A surface that mixes oily and charged side chains sets a binder two tasks: to cover the nonpolar groups, and to leave nearby charges either solvated or paired. This site on the NadR/Ttd14 AAA domain-containing protein from Flavobacteriales is such a surface, built mostly from helices and loops.

Target sequence: MNPKKIVIAGGPGTGKTSIINHLKKRGFICYDEISRQVTLQARKDGIEQLFLTDPLLFSKKLLEGRTQQFIDASNESENIIFLDRGLPDVLAYMDFIGDTYPEHFIEACKIHKYDHIFILAPWQEIFTSDSERYENFEEAIEIHHHLLDTYKRFGYELIDVPFGSIENRVDFILDSLNLQ

Starting design, a helical minibinder of 70 residues: MTLAELRKLYEGYNLKQLESARKFKLIEIILVESSPGHDTPDSAELLKTFRDIYELLKEVKRKKKIEEGQ

Predicted structure:
């Protein structure tokens, strides 16, 4: 039987990292966000500065890496695999940026279907606009709306995770999946 | 990459193109910082590049405002 693939999606100011870490502490397999791995592999391939001259290349490598995560998750022996972001996240961020992307980005999202999508909204009480990033809560909201629109575009019914403690939010996710 | 090299890379970019570049770098930083890993020069270089793009954007906005005020 194919493992169920569960995406945890959320932009900045949503508490996503804490939720993923708590799921791991509960003993679940969680595939981590891959952007650091993509960057490190690019350095090994000698394309360190190419992302500045070809930003679409960074997005293409994310798409490839998340496709590989999907394939790897499908081969796991466990029945449930959590993923930190999914393939549609790449398209949502490209839409936020205002850049176009090749049709095969859309095809990758159509081919690789996740089982459940949990979406985390930004909330002002935990939002931190660290000085060197210069994003603000309005941009966090804008990114969130692109995530919603993109996952809905591919036919997903998103499950909103209520605000609350990390423990209560993880309990909500696990209860929704009948895992506790 | 130095600021001078970055200026040359984005030479002739309009406000929309520079804002897209800023948003792209912002997204890259958000994604890299949410990945597990050790502190690396990549994070510091990403933040420096983001700051430099932001300064270029402010320069273009300032120049456009002066031209419109003349």
């Amino acid at each position: 039987m194919n493992p169920k693939k569960i995406v945890i999606a959320g932009g900045p100011g949503t508490g996503k990292t804490s939720i993923i870490n708590h799921l791991k502490k509960r003993g679940f397999i969680c595939y981590d966000e891959i952007s650091r791995q993509v960057t490190l592999q690019a350095r090994k391939d000698g394309i360190e500065q190419l992302f500045l001259t070809d930003p679409l290349l960074f997005s293409k490598k994310l798409l490839e890496g998340r496709t590989q995560q999907f394939i790897d998750a499908s081969n796991e022996s466990e029945n449930i695999i959590f993923l930190d972001r999914g393939l549609p996240d790449v398209l949502a961020y490209m839409d936020f940026i205002g850049d176009t992307y090749p049709e095969h980005f859309i095809e990758a999202c159509k081919i690789h279907k996740y089982d459940h999508i949990f979406i985390l909204a930004p909330w002002q009480e935990i939002f931190t606009s660290d000085s060197e990033r210069y994003e603000n809560f309005e941009e966090a909201i804008e990114i969130h709306h692109h995530l919603l629109d993109t996952y809905k575009r591919f036919g997903y019914e998103l499950i909103d995770v209520p605000f609350g403690s990390i423990e209560n939010r993880v309990d909500f996710i696990l209860d929704s999946l009948n895992l506790q | 990459m130095t600021l001078a090299e970055l200026r040359k890379l984005y030479e002739g970019y309009n406000l929309k193109q520079l804002e897209s570049a800023r948003k792209f770098k912002l997204i890259e930083i958000i994604l890299v910082e949410s990945s597990p890993g050790h502190d690396t020069p990549d994070s510091a270089e990403l933040l420096k590049t983001f700051r430099d793009i932001y300064e270029l954007l402010k320069e273009v906005k300032r120049k456009k405002k002066i031209e419109e005020g003349q």

All structures here, and all judgments of whether a mutation strengthens, weakens or maintains binding, are computed rather than measured. Each round compares a variant with the parent, the best design up to that point.

## Round 1: position 51

If p.Arg51Glu is made, the binder is predicted to bind the target about equally well. Binder Arg51, in helix 3, only grazes target Glu132, and glutamate finds no lasting partner. So marginal a contact may explain why reversing the charge matters little. The parent is retained.

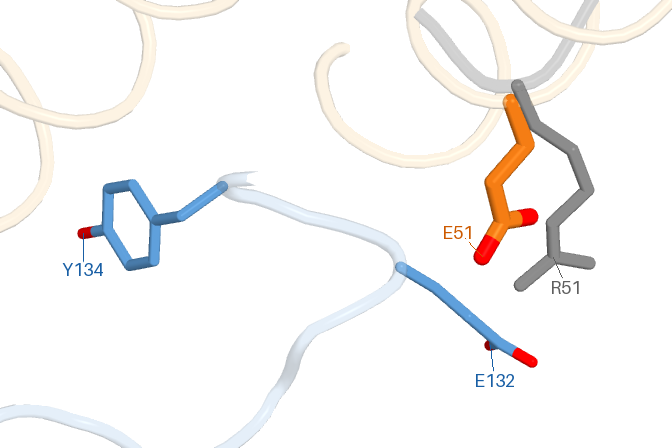
The p.Arg51Glu site, with the old side chain gray, the new one orange, and target Glu132 and Tyr134 blue. These views use one predicted model apiece and draw its polar contacts as dashes; the discussion ignores those that don't recur across predictions.

## Round 2: position 50

Variant p.Phe50Tyr behaves in the model as a greatly improved binder. In helix 3, phenylalanine rests against target Arg133, whereas tyrosine lies against target Tyr134. The added hydroxyl may suit this polar loop, although no hydrogen bond appears and the contacts do not explain so large a gain. The mutation is carried forward.

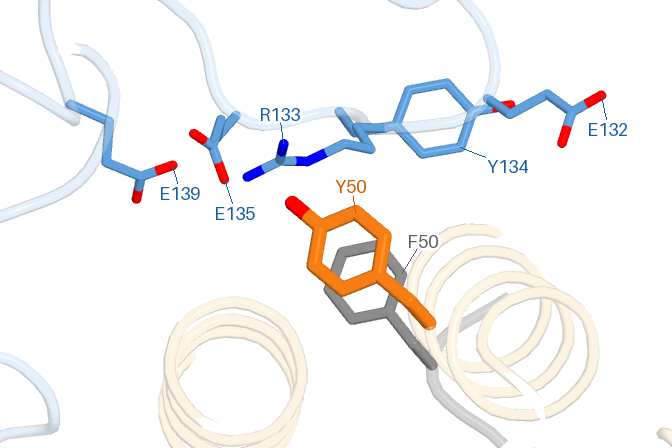
Mutation p.Phe50Tyr beside target Glu132, Arg133, Tyr134 and Glu135.

## Round 3: position 22

Against the target, p.Arg22Ser is predicted to perform far worse than the parent. Binder Arg22, in helix 2, forms a salt bridge with target Glu139; with serine, no reliable bound arrangement emerges. A short, neutral side chain presumably cannot replace that ion pair. Arginine stays.

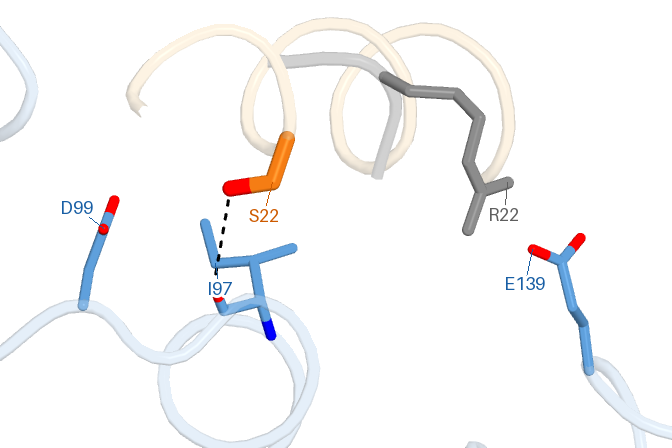
Mutation p.Arg22Ser with target Ile97, Asp99 and Glu139.

## Round 4: position 10

If p.Tyr10Phe is made, the binder is expected to bind less well. Binder Tyr10, in helix 1, touches target Leu52 and Thr53 and hydrogen-bonds to the Leu52 backbone. Phenylalanine, lacking the hydroxyl, keeps only the packing against Leu52. Elsewhere, binder Ser20 loses its hydrogen bond to the target Ile97 backbone, and binder Lys23 its salt bridge to target Glu142, so the cost may be partly indirect. Tyrosine is kept.

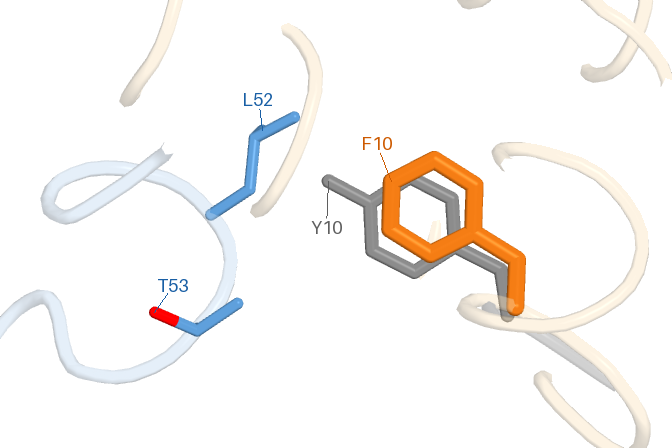
Mutation p.Tyr10Phe beside target Leu52 and Thr53.

## Round 5: position 35

Variant p.Ser35Phe is modelled as roughly equivalent to the parent. Binder Ser35, in the loop after helix 2, hydrogen-bonds to target Glu33 and touches target Arg36. Phenylalanine gives up the bond but lies across target Asp32, Glu33 and Arg36. The broader contact brings no evident benefit on this charged patch, and the parent stands.

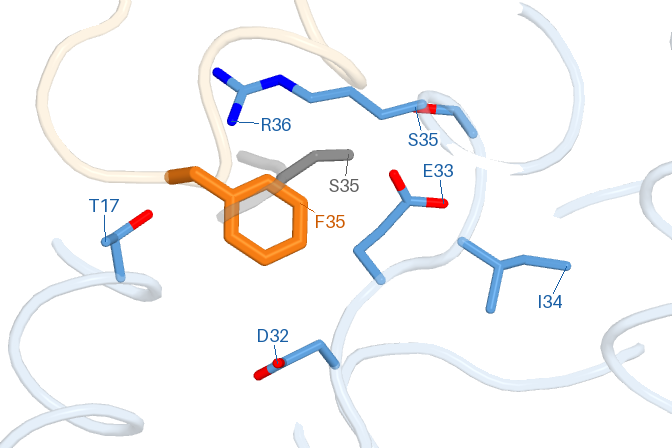
Mutation p.Ser35Phe with target Asp32, Glu33 and Arg36.

## Round 6: position 24

Against the target, p.Phe24Trp is computed to perform worse than the parent. Binder Phe24, in helix 2, nestles among target Phe51, Pro55, Phe58 and Ile97. Tryptophan exchanges Phe58 for target Met94 and hydrogen-bonds to target Asp99. Meanwhile, binder Tyr10 loses its packing and binder Ser20 its hydrogen bond, suggesting that the larger ring disturbs the surrounding fit. The mutation is dropped.

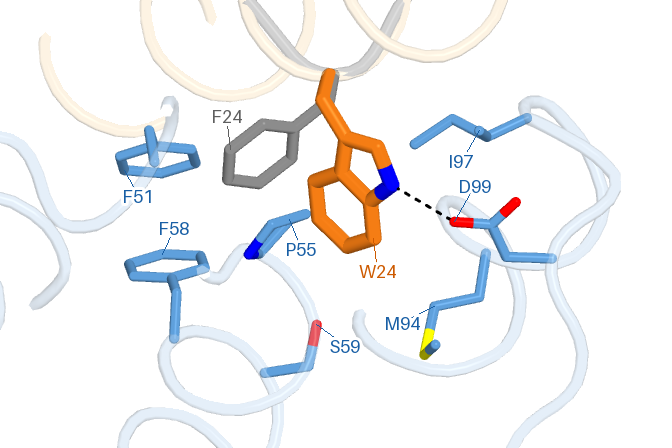
Mutation p.Phe24Trp among target Phe51, Pro55, Phe58, Met94, Ile97 and Asp99.

## Round 7: position 24

If p.Phe24Leu is made, predicted binding stays about the same. Leucine keeps contact with target Pro55 and Ile97 but no longer reaches target Phe51 or Phe58. A moderately sized hydrophobic group seems sufficient, and losing Phe58 is unlikely by itself to explain the tryptophan result. The parent keeps phenylalanine.

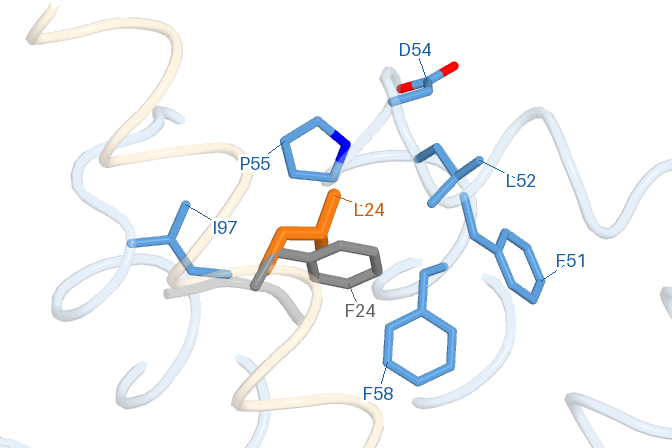
Mutation p.Phe24Leu among target Phe51, Pro55, Phe58 and Ile97.

## Round 8: position 22

Variant p.Arg22Trp behaves in the model as a severely compromised binder. The salt bridge to target Glu139 gives way to a glancing touch, and binder Leu31 loses contacts with target Glu33 and Ser35. Bulk apparently cannot stand in for positive charge. The parent is unchanged.

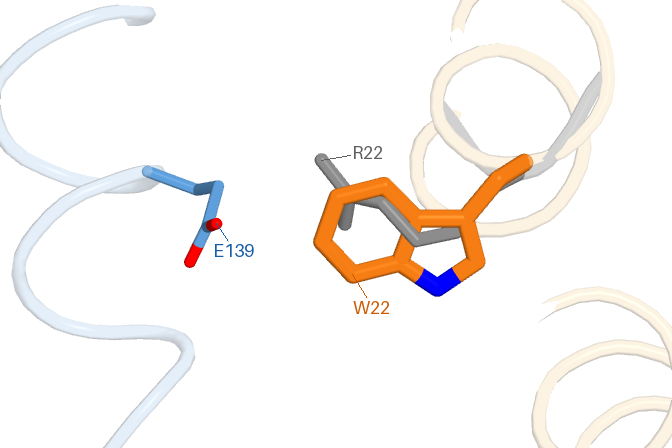
Mutation p.Arg22Trp beside target Glu139.

## Round 9: position 34

Against the target, p.Ser34Gly is predicted to perform on par with the parent. Binder Ser34, at the end of helix 2, leans on target Glu33; glycine merely brushes target Lys16, Thr17 and Asp84. The serine side chain seems to contribute little, but it remains in the parent.

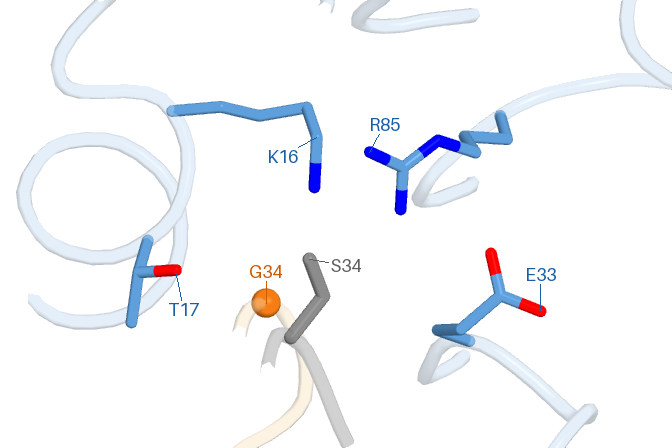
Mutation p.Ser34Gly with target Lys16, Thr17, Glu33 and Arg85.

## Round 10: position 51

If p.Arg51Pro is made, the binder is expected to bind far worse. Arginine only skims target Glu132, yet the proline variant cannot be placed on the target with confidence. Because glutamate is tolerated here, the likely cause lies in the backbone: proline lacks an amide hydrogen and may distort helix 3 next to binder Tyr50. The mutation is discarded.

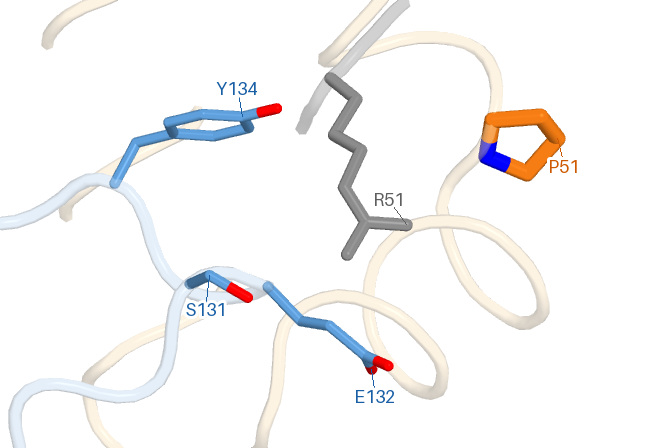
Variant p.Arg51Pro laid onto the parent's pose, with target Ser131, Glu132 and Tyr134.

## Round 11: position 22

Variant p.Arg22Ala is modelled as a much poorer binder. A methyl group cannot replace arginine's salt bridge to target Glu139, and no convincing complex results. Alanine favors helices, so the lost ion pair is a likelier cause than damage to helix 2. Arginine is retained.

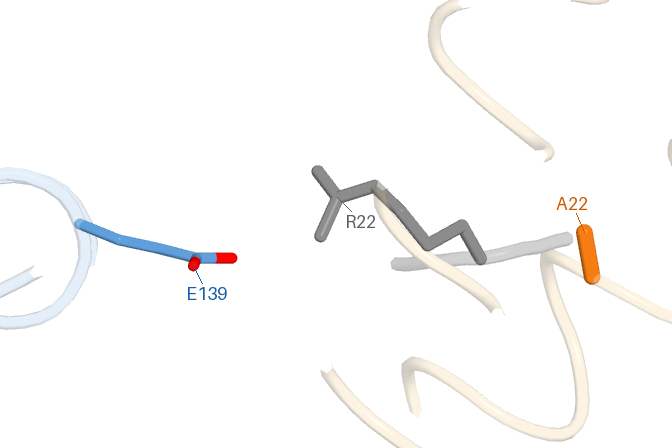
Mutation p.Arg22Ala with target Glu139.

## Round 12: position 50

Against the target, p.Tyr50Ile is computed to perform far worse than the parent. Binder Tyr50 lies against target Tyr134, whereas isoleucine leaves the binding mode uncertain. Its shorter, branched side chain probably cannot reproduce the reach and flat face of an aromatic ring. Tyrosine stays.

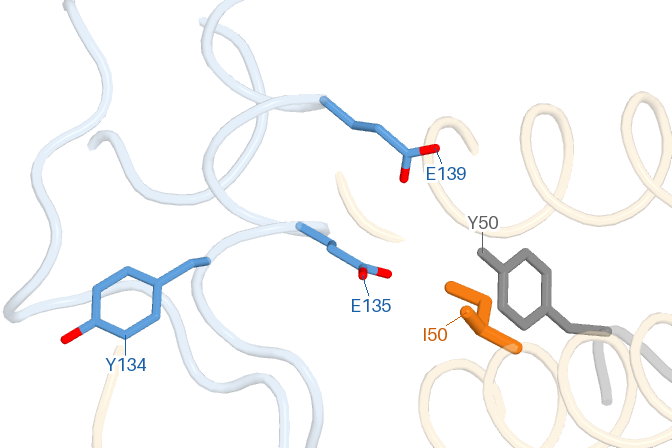
Mutation p.Tyr50Ile with target Tyr134, Glu135 and Glu139.

## Round 13: position 22

If p.Arg22Met is made, the binder is predicted to bind far less well. Methionine is long and flexible but uncharged, and no persistent contact replaces the bridge to target Glu139. The binder shifts, and its Met1, Leu9 and Tyr10 lose interactions with target Leu52. The ion pair may therefore help orient the whole binder. The parent stands.

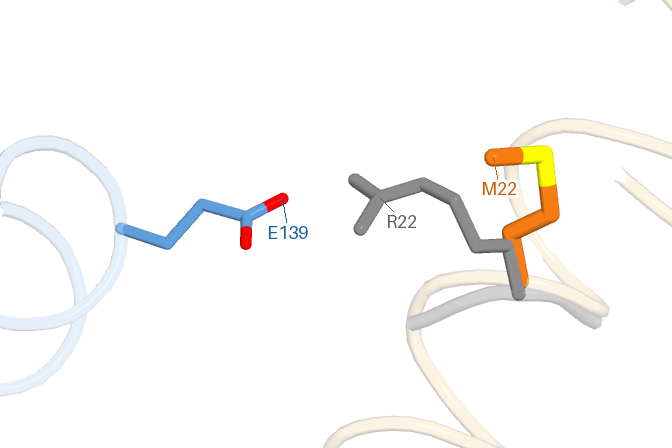
Mutation p.Arg22Met with target Glu139.

## Round 14: position 36

Variant p.Pro36Asp behaves in the model much like the parent. Binder Pro36, in the loop, touches target Asp32 and hydrogen-bonds through its backbone to target Arg36. Aspartate holds no stable contact, and binder Ser34 and Ser35 lose their interactions with target Glu33. These contacts appear dispensable, though the mutation is not adopted.

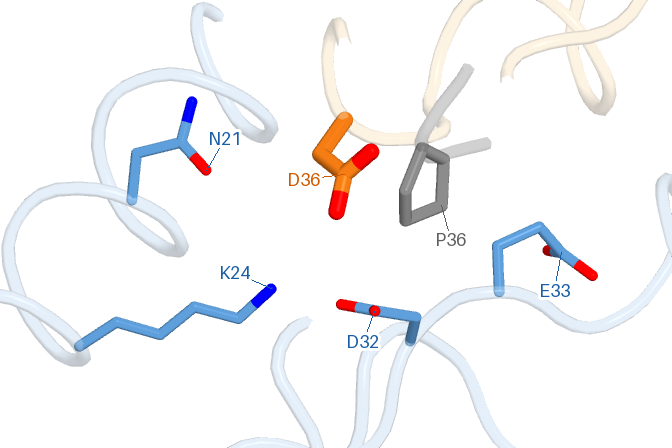
Mutation p.Pro36Asp with target Lys24, Asp32 and Glu33.

## Round 15: position 37

Against the target, p.Gly37Gln is predicted to perform better than the parent. Binder Gly37, in the same loop, scarcely reaches target Arg36. Glutamine both packs against that arginine and hydrogen-bonds to it, plausibly because its amide offers a good acceptor on a flexible arm.

Distant contacts also rearrange and may contribute. Binder Met1, Leu9 and Tyr10 lose interactions with target Leu52, while binder Lys25 gains a hydrogen bond to its backbone and the binder's Met1 backbone bonds to target Gln49. The mutation is carried forward.

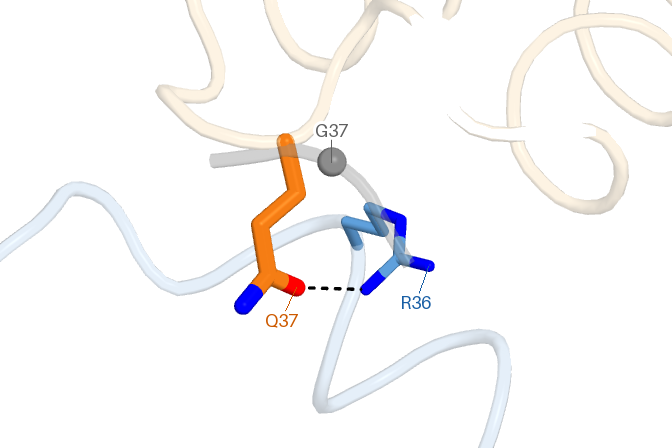
Mutation p.Gly37Gln beside target Arg36.

## The resulting design

The best design is p.Phe50Tyr + p.Gly37Gln. It is predicted to bind far better than the starting design, and its interface is modelled with confidence.

Final sequence: MTLAELRKLYEGYNLKQLESARKFKLIEIILVESSPQHDTPDSAELLKTYRDIYELLKEVKRKKKIEEGQ

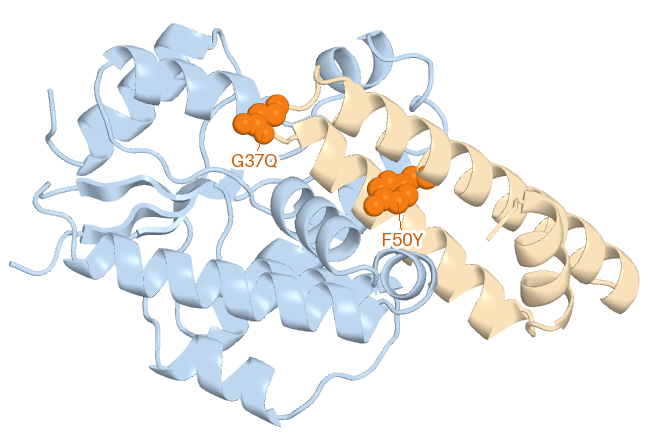
The final complex, with the target pale blue, the binder pale orange, and the side chains introduced by p.Phe50Tyr + p.Gly37Gln as orange spheres.

## What this target asks of a binder

The predictions favor an interface carried by binder helix 2. Its Phe24, Leu26, Ile27 and Leu31 cover a patch that includes target Pro55, Phe58, Tyr93, Phe96 and Ile97. Of these binder positions only 24 is varied, and it suits phenylalanine or leucine. Alongside, binder Arg22 and Lys23 pair with target Glu139 and Glu142, respectively. Every neutral replacement tried at position 22 is predicted to bind far worse, pointing to a need for a long, positively charged side chain.

Elsewhere on the binder, the predictions favor glutamine at 37, facing target Arg36, and tyrosine at 50, although its contact with target Tyr134 is not evident in the final model. Tyrosine is also preferred to phenylalanine at 10, even though the best design does without its hydrogen bond to the target. Binder positions 34, 35 and 36 each tolerate the substitution tried.

The predictions argue against removing the charge at binder position 22, enlarging 24 to tryptophan, replacing the ring at 50 with isoleucine, or placing proline in helix 3 at 51.